The starting design is an antibody Fv that sits against an HMA domain-containing protein, reaching across the target's helix, strands and loops mostly with its heavy chain. All structures and binding effects described here are computed, and none is measured.

Target: MEHIEIRIDGMSCGGCVASVTRALQAVDGVKTVSVTLDPPQARVDFDAADTDAAEIERAVEDAGYDVIR

Starting design: VH: QVQLVESGGGVVRPGRSLRLSCAASGFTFSHFGMNWVRQAPGKGLEWVAYISYDGDDIYYRDSVKGRFTISRDDSKNTLYLQMNSLRTEDTAVYYCARGQEVYITDDTYVIFMDVWGLGTTVTVSS VL: DIVMTQSPLSLSVTPGEPASISCRSSQSVVASNGKNGLDWYLQKPGHSPQLLIYLASIRHSGVPDRFSGSGSGTEYTLKISRVEAEDVGVYYCMQGLQTPYTFGQGTKLEIK

Folding the sequences together gives this model.
Amino acid sequence: MEHIEIRIDGMSCGGCVASVTRALQAVDGVKTVSVTLDPPQARVDFDAADTDAAEIERAVEDAGYDVIR
Amino acid sequence: QVQLVESGGGVVRPGRSLRLSCAASGFTFSHFGMNWVRQAPGKGLEWVAYISYDGDDIYYRDSVKGRFTISRDDSKNTLYLQMNSLRTEDTAVYYCARGQEVYITDDTYVIFMDVWGLGTTVTVSS
Amino acid sequence: DIVMTQSPLSLSVTPGEPASISCRSSQSVVASNGKNGLDWYLQKPGHSPQLLIYLASIRHSGVPDRFSGSGSGTEYTLKISRVEAEDVGVYYCMQGLQTPYTFGQGTKLEIK
């Protein structure tokens, strides 16, 4: 079980938090997701056998938000 | 700096009304859900009411339901608590608190309260 | 309503020693996705409450790492690895899973 914390730019409303949560929960191998608006980030636990950090970050970007590296 | 400042507390007789205000600054008020939490003298914390960021979810503790109304005015960055038919058991310090929602599903979430105001004192006595 | 029960209700600690506070809920405060809807707050004497820990184990910004939270289901623990004088106050757990949101009765921490 691995963990990543992803800083996210562009989350400007409560609906954005729900949207990012949905996008990350849909990634195969993601086990838990918690997204906060302040700090603007997602905390993700995942199974490295099924996914990786790059795929998770891409899911955030595909949902319409910028990942801050 | 993120700040919440309550006002409108006072001493009133039972059956009267008060309106509490909570002025927010240092953050985008319209993005966050808001709570009222009270504390009777010498007692613990008691959640009173919640209003979501968009105003669509409004919840009260049972003992104030029908007497208190939580509302928000995003153009003024202000949270309100209209308290009608006040009782002696409503005597407390009232805090406003900024909520954050961590979503479980599209419609359900857990909350935590990350910014608290200074409190305003309401005393209801004969 | 979910009843939150803290123990002990009062705690006296020598500076530099550990402290542990328990919180038990009358039913599970774990959401369907595994998140623990449990927070810890500190109210210092003469001050408003402040958030310490949310989702059972995540420290709020600026909270020293000597504070840690753990637990799941109906049983949760706040630990302070080395108590300092500034840690004096009343600690509350709260469940944020379902309305009405409910606090424990508080644990007063004092320095010996």

Binder residues carry H: or L: for the heavy or light chain, and target residues have no prefix. Numbering runs sequentially along each chain.

CDR-H3 makes the broadest contact. H:Tyr103, H:Ile104 and H:Asp106 meet the helix, H:Val102 and H:Phe112 rest on a strand, and H:Arg98 and H:Gln100 engage the loop around Asp38. CDR-H1 lies against the loops bearing Ser12 and Leu37, while H:Tyr53 of CDR-H2 meets Gly14 and Gly15. The light chain adds contacts with Ser34 and Arg43.

Each mutant is made from the best design so far, the incumbent, and ranked against it.

## Mutant 1: H:Glu101Asp

Q: H:Glu101 in CDR-H3 only grazes Val17 and Val35. Does H:Glu101Asp show enhanced predicted affinity over the incumbent?

A: No, diminished, so glutamate stays. Aspartate keeps the charge on a shorter side chain and grazes the same valines, so the contacts do not explain the drop.

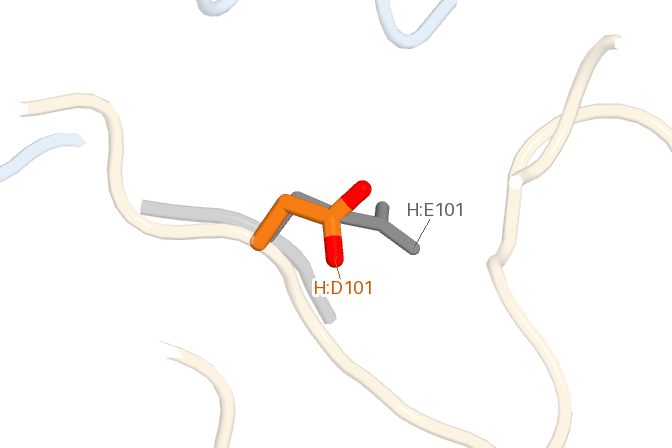
H:Glu101Asp, with the old side chain gray and the new one orange; target residues, blue in close-ups, are too distant to appear here. Dashes in these pictures mark polar contacts in a single prediction; a bond that most other predictions lack is treated as absent in the text.

## Mutant 2: H:Asp114Pro

Q: H:Asp114 in CDR-H3 sits near Asp38, another negative charge. Is there any predicted binding benefit from H:Asp114Pro?

A: None. It's a large liability, and aspartate stays. The mutant cannot be placed reliably on the target. Removing a like charge sounds helpful, but proline also restricts the backbone and lacks an amide hydrogen, which may distort the base of the loop.

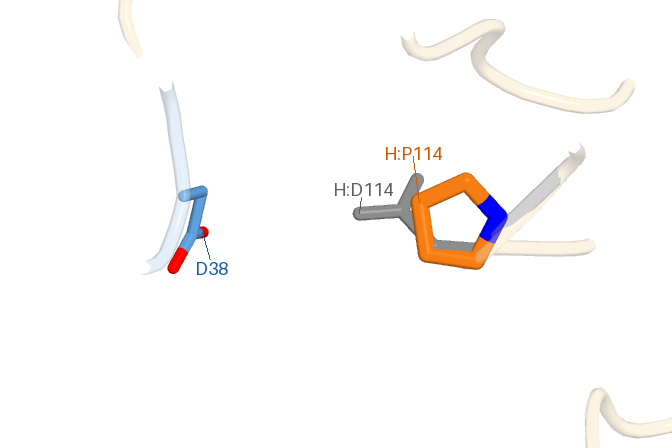
H:Asp114Pro near Asp38, with the mutant laid onto the earlier design's pose.

## Mutant 3: H:His31Gly

Q: H:His31 in CDR-H1 lies against Ser12, Cys13 and Leu37 and hydrogen-bonds to the Ser12 backbone. Is H:His31Gly predicted to bind more tightly than the incumbent?

A: Yes, more tightly, and it becomes the incumbent. Glycine forms a backbone-to-backbone hydrogen bond with Gly14, and H:Tyr53 settles against Gly15. Shedding the side chain may let CDR-H1 fit more comfortably at the start of the helix.

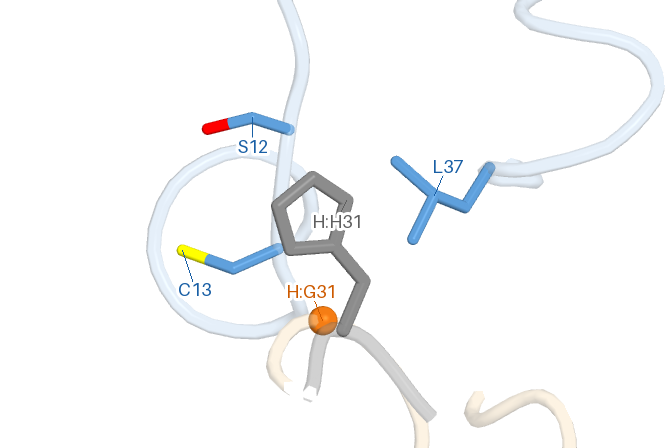
H:His31Gly beside Ser12, Cys13 and Leu37.

## Mutant 4: H:Phe112Trp

Q: H:Phe112 in CDR-H3 rests on the strand residue Thr36. Does H:Phe112Trp lose or gain affinity relative to the incumbent?

A: It loses a great deal of predicted affinity and is set aside. Tryptophan still touches Thr36, but H:Tyr53 loses a contact with Cys13. The larger ring may nudge the heavy chain out of position.

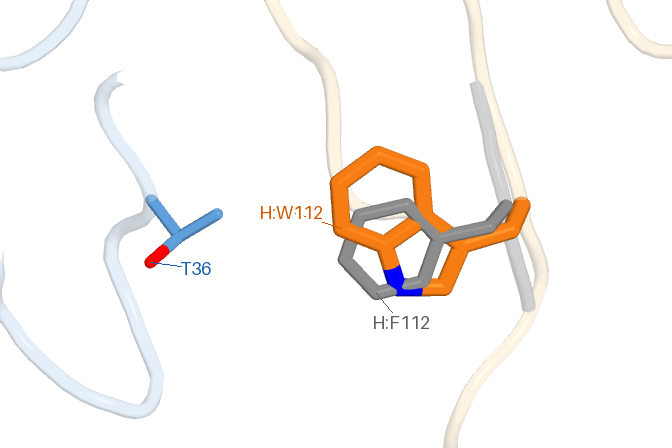
H:Phe112Trp next to Thr36.

## Mutant 5: L:Tyr54Phe

Q: The framework residue L:Tyr54 brushes Thr36, Pro39 and Arg43. Does L:Tyr54Phe show enhanced predicted affinity over the incumbent?

A: No, comparable, and tyrosine stays. Phenylalanine leans on Thr36, while H:Tyr53 gives up its packing against Gly15. The tyrosine hydroxyl seems to contribute little overall.

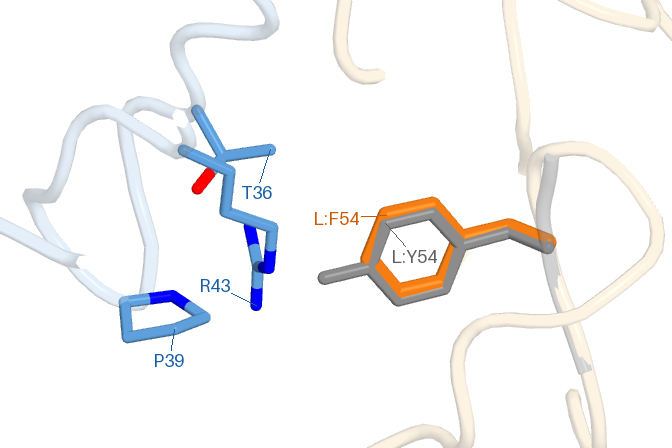
L:Tyr54Phe with Thr36, Pro39 and Arg43.

## Mutant 6: L:Ile58Asn

Q: L:Ile58 in CDR-L2 lies against Arg43 on a target strand. Is there any predicted binding benefit from L:Ile58Asn?

A: None. It's a serious liability, so the incumbent holds. Asparagine hydrogen-bonds to Arg43, and H:Tyr53 loses touch with Cys13. Arginine has a long hydrocarbon stem as well as a charged tip, and nonpolar contact with it may be worth more than a hydrogen bond that competes with water.

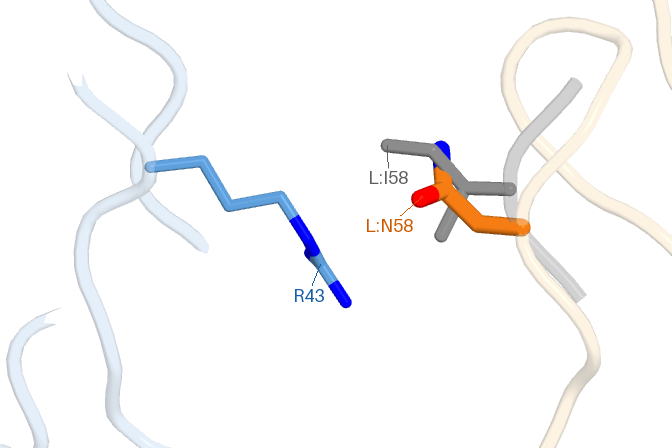
L:Ile58Asn beside Arg43.

## Mutant 7: L:Tyr54Glu

Q: L:Tyr54 makes light contact with Thr36, Pro39 and Arg43. Is L:Tyr54Glu expected to bind more tightly than the incumbent?

A: No, less tightly, and the change is dropped. Glutamate just skims Thr36 and forms no salt bridge with Arg43. Since phenylalanine is tolerated here, the aromatic ring is probably the useful feature.

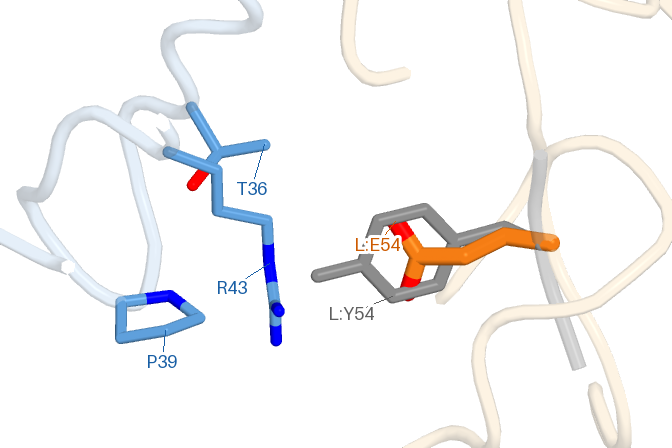
L:Tyr54Glu with Thr36, Pro39 and Arg43.

## Mutant 8: H:Thr28Asp

Q: H:Thr28 in CDR-H1 has no lasting contact with the target. Does H:Thr28Asp lose or gain affinity?

A: Neither gain nor loss is predicted, so threonine stays. Aspartate only just reaches Ser12, and the position is probably too peripheral for this change to matter.

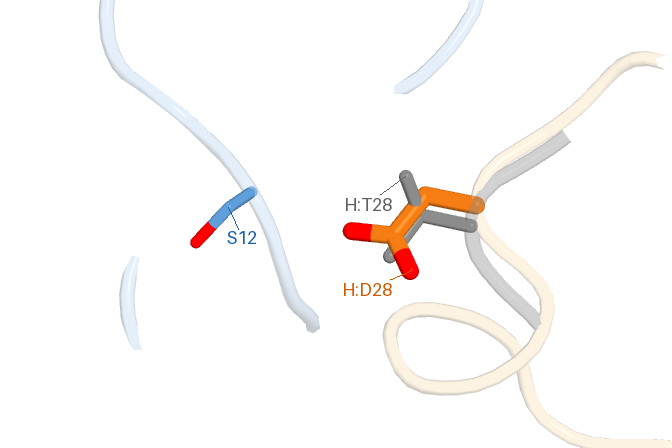
H:Thr28Asp near Ser12.

## Mutant 9: H:Gly31Tyr

Q: H:Gly31 shares a backbone hydrogen bond with Gly14. Does H:Gly31Tyr show enhanced predicted affinity over the incumbent?

A: No, diminished, and glycine stays. Tyrosine touches Ser12 and Cys13, but the Gly14 bond disappears, as does the packing of H:Tyr53 against Gly15. Like histidine, it may prop the loop away from its preferred fit.

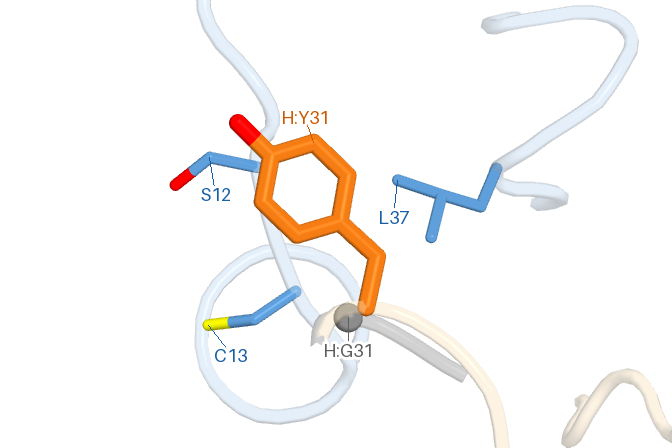
H:Gly31Tyr beside Ser12, Cys13 and Leu37.

## Mutant 10: H:Phe112Thr

Q: The ring of H:Phe112 sits against Thr36. Is there any predicted binding benefit from H:Phe112Thr?

A: None. It's a major liability, and phenylalanine stays. The modelled placement is too uncertain for contacts to be read. With both small, polar threonine and bulky tryptophan faring badly, this spot seems to need something close to phenylalanine's size and shape.

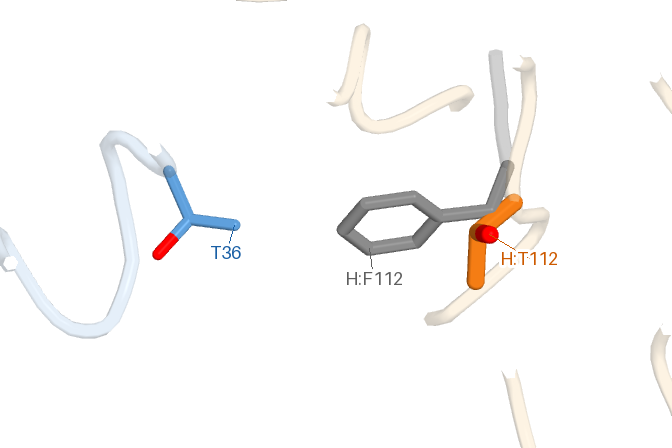
H:Phe112Thr shown with Thr36.

## Mutant 11: H:Gly31Asp

Q: H:Gly31 meets Gly14 through its backbone. Is H:Gly31Asp predicted to bind more tightly than the incumbent?

A: No, far less tightly, so glycine remains. Aspartate keeps the Gly14 hydrogen bond and adds contacts with Ser12, Cys13 and Leu37, so that bond alone cannot explain glycine's advantage. Every side chain tried here ranks below glycine, which suggests crowding, and aspartate may also pay for partly burying its charge.

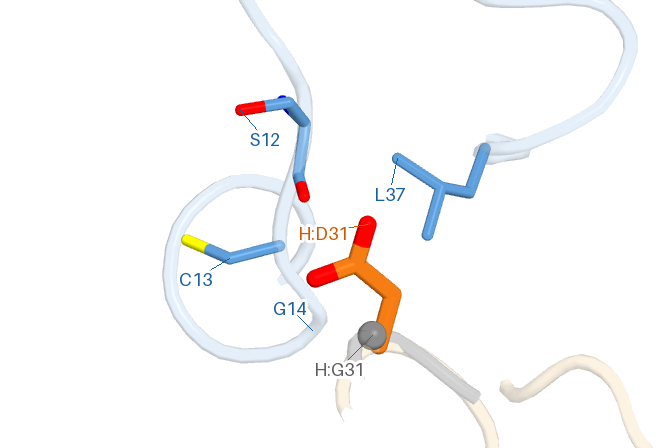
H:Gly31Asp among Ser12, Cys13, Gly14 and Leu37.

## Mutant 12: L:Lys35Leu

Q: L:Lys35 in CDR-L1 rests on the strand residue Ser34. Does L:Lys35Leu lose or gain affinity relative to the incumbent?

A: It gains a great deal of predicted affinity, and the change joins H:His31Gly in the new incumbent. Leucine rests on the same serine, while H:Gly31 loses its hydrogen bond to Gly14. These contacts do not account for the gain. One possibility is that leucine covers the strand without the cost of drawing a charged group out of water.

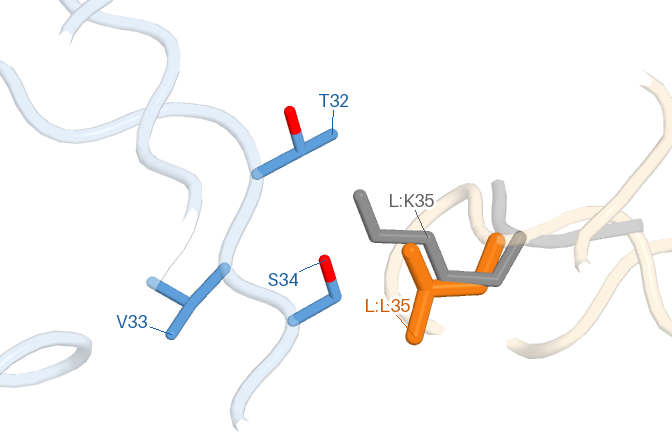
L:Lys35Leu alongside Thr32, Val33 and Ser34.

## Mutant 13: L:Asn33His

Q: L:Asn33 in CDR-L1 lightly touches Gln25, Lys31, Thr32 and Val33. Does L:Asn33His show enhanced predicted affinity over the incumbent?

A: No, sharply diminished, and asparagine stays. The binder adopts a different pose, with histidine against Leu37 and Asp38. The ring may not fit where asparagine sits, so its new contacts likely reflect a disrupted interface.

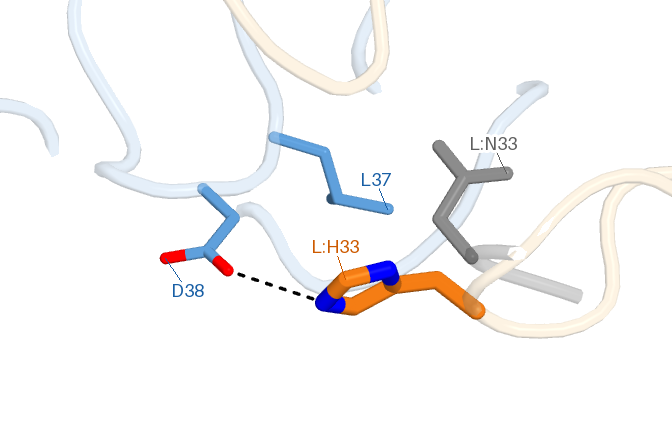
L:Asn33His with Leu37 and Asp38, the old binder laid onto the new pose.

## Mutant 14: H:Glu101Tyr

Q: H:Glu101 has only glancing contact with Val17 and Val35. Is there any predicted binding benefit from H:Glu101Tyr?

A: None. It's a large liability and is not kept. The new ring lies against Gly14 and Val17, but H:Tyr103 loses those same contacts and H:Tyr53 loses Cys13. Tyrosine appears to compete with its neighbor for the helix. Given that aspartate also falls short, glutamate's length and flexibility may suit this space.

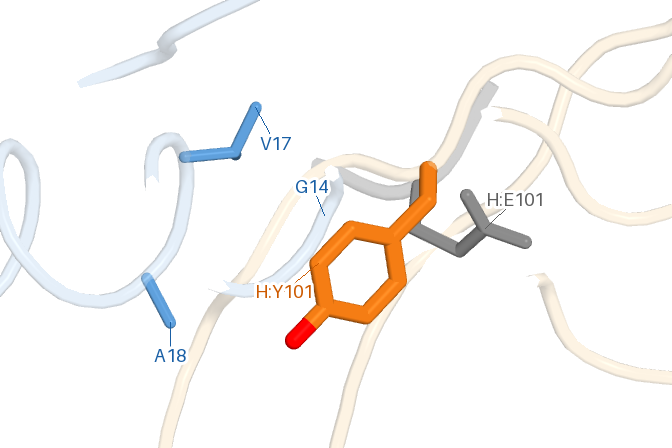
H:Glu101Tyr near Gly14, Val17 and Ala18.

## Mutant 15: L:Ile58Val

Q: L:Ile58 leans on Arg43. Is L:Ile58Val expected to bind more tightly than the incumbent?

A: No, about as tightly, so isoleucine stays. Valine is one carbon smaller and keeps the Arg43 contact. Set beside the asparagine result, this suggests that nonpolar character matters more here than exact size.

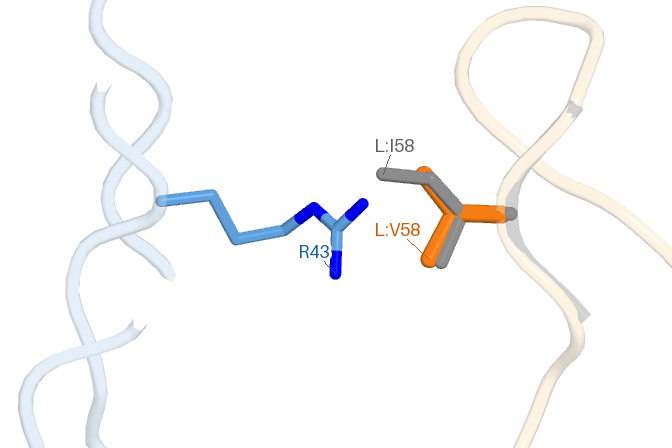
L:Ile58Val beside Arg43.

## Mutant 16: H:Tyr103Leu

Q: H:Tyr103 in CDR-H3 lies along the helix, across Gly14, Val17, Ala18 and Thr21. Does H:Tyr103Leu lose or gain affinity?

A: It loses heavily in predicted affinity, and tyrosine stays. Leucine reaches only Ala18 and Thr21. H:Tyr53 also loses Cys13, and H:Asp106 no longer packs against Arg22. Small residues such as glycine and alanine leave a shallow helical surface, which a broad, flat ring probably covers better than a branched side chain.

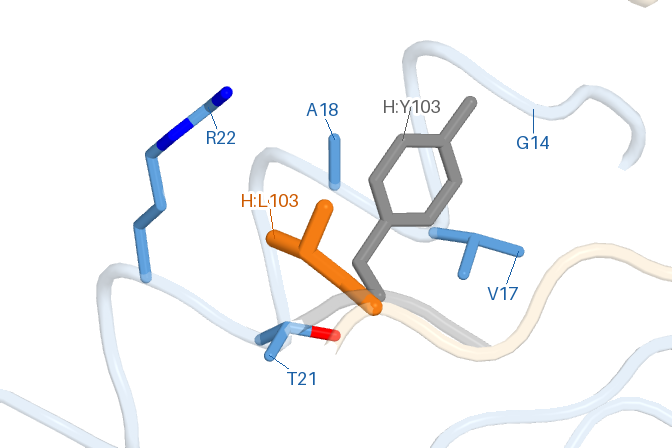
H:Tyr103Leu with Gly14, Val17, Ala18, Thr21 and Arg22.

## The final design

The best design of the series carries H:His31Gly and L:Lys35Leu. It ranks far above the start in predicted binding, and its interface is modelled with confidence.

Final design: VH: QVQLVESGGGVVRPGRSLRLSCAASGFTFSGFGMNWVRQAPGKGLEWVAYISYDGDDIYYRDSVKGRFTISRDDSKNTLYLQMNSLRTEDTAVYYCARGQEVYITDDTYVIFMDVWGLGTTVTVSS VL: DIVMTQSPLSLSVTPGEPASISCRSSQSVVASNGLNGLDWYLQKPGHSPQLLIYLASIRHSGVPDRFSGSGSGTEYTLKISRVEAEDVGVYYCMQGLQTPYTFGQGTKLEIK

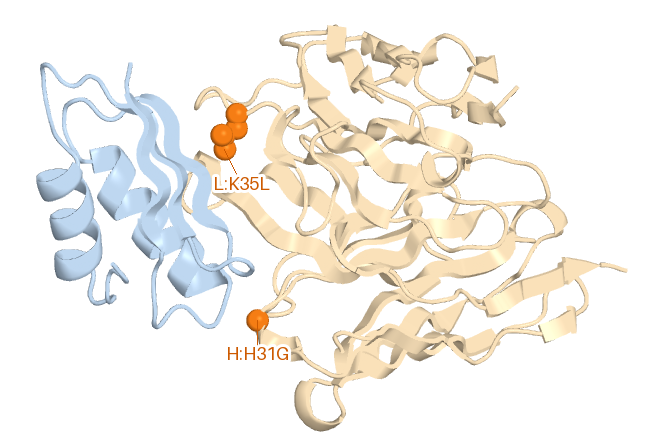
The whole final complex, with the target pale blue, the binder pale orange and the side chains that differ from the start as orange spheres.

## What this target wants

The predictions favor an interface built around CDR-H3, with tyrosine at H:103 covering the helix and phenylalanine at H:112 against Thr36. Around them, H:Arg98 and H:Asp106 form salt bridges with Asp38 and Arg22, respectively. H:Gln100 hydrogen-bonds to the backbone of Leu37 and Asp38, H:Phe32 rests on that same loop, and H:Tyr53 spans Cys13 to Gly15. These supporting residues are never varied, so their importance is inferred from the modelled structure.

Elsewhere, the predictions favor glycine at H:31, leucine over lysine at L:35, an aromatic ring at L:54, and isoleucine or valine at L:58. They also favor keeping H:Glu101, H:Asp114 and L:Asn33, however unpromising their contacts look.

The changes to avoid are added bulk at H:31, H:101, H:112 or L:33, proline at H:114, and smaller polar residues in place of the rings and nonpolar side chains that face the strands. Against this target, an extra contact or hydrogen bond is a poor guide to predicted affinity, especially when it displaces packing elsewhere.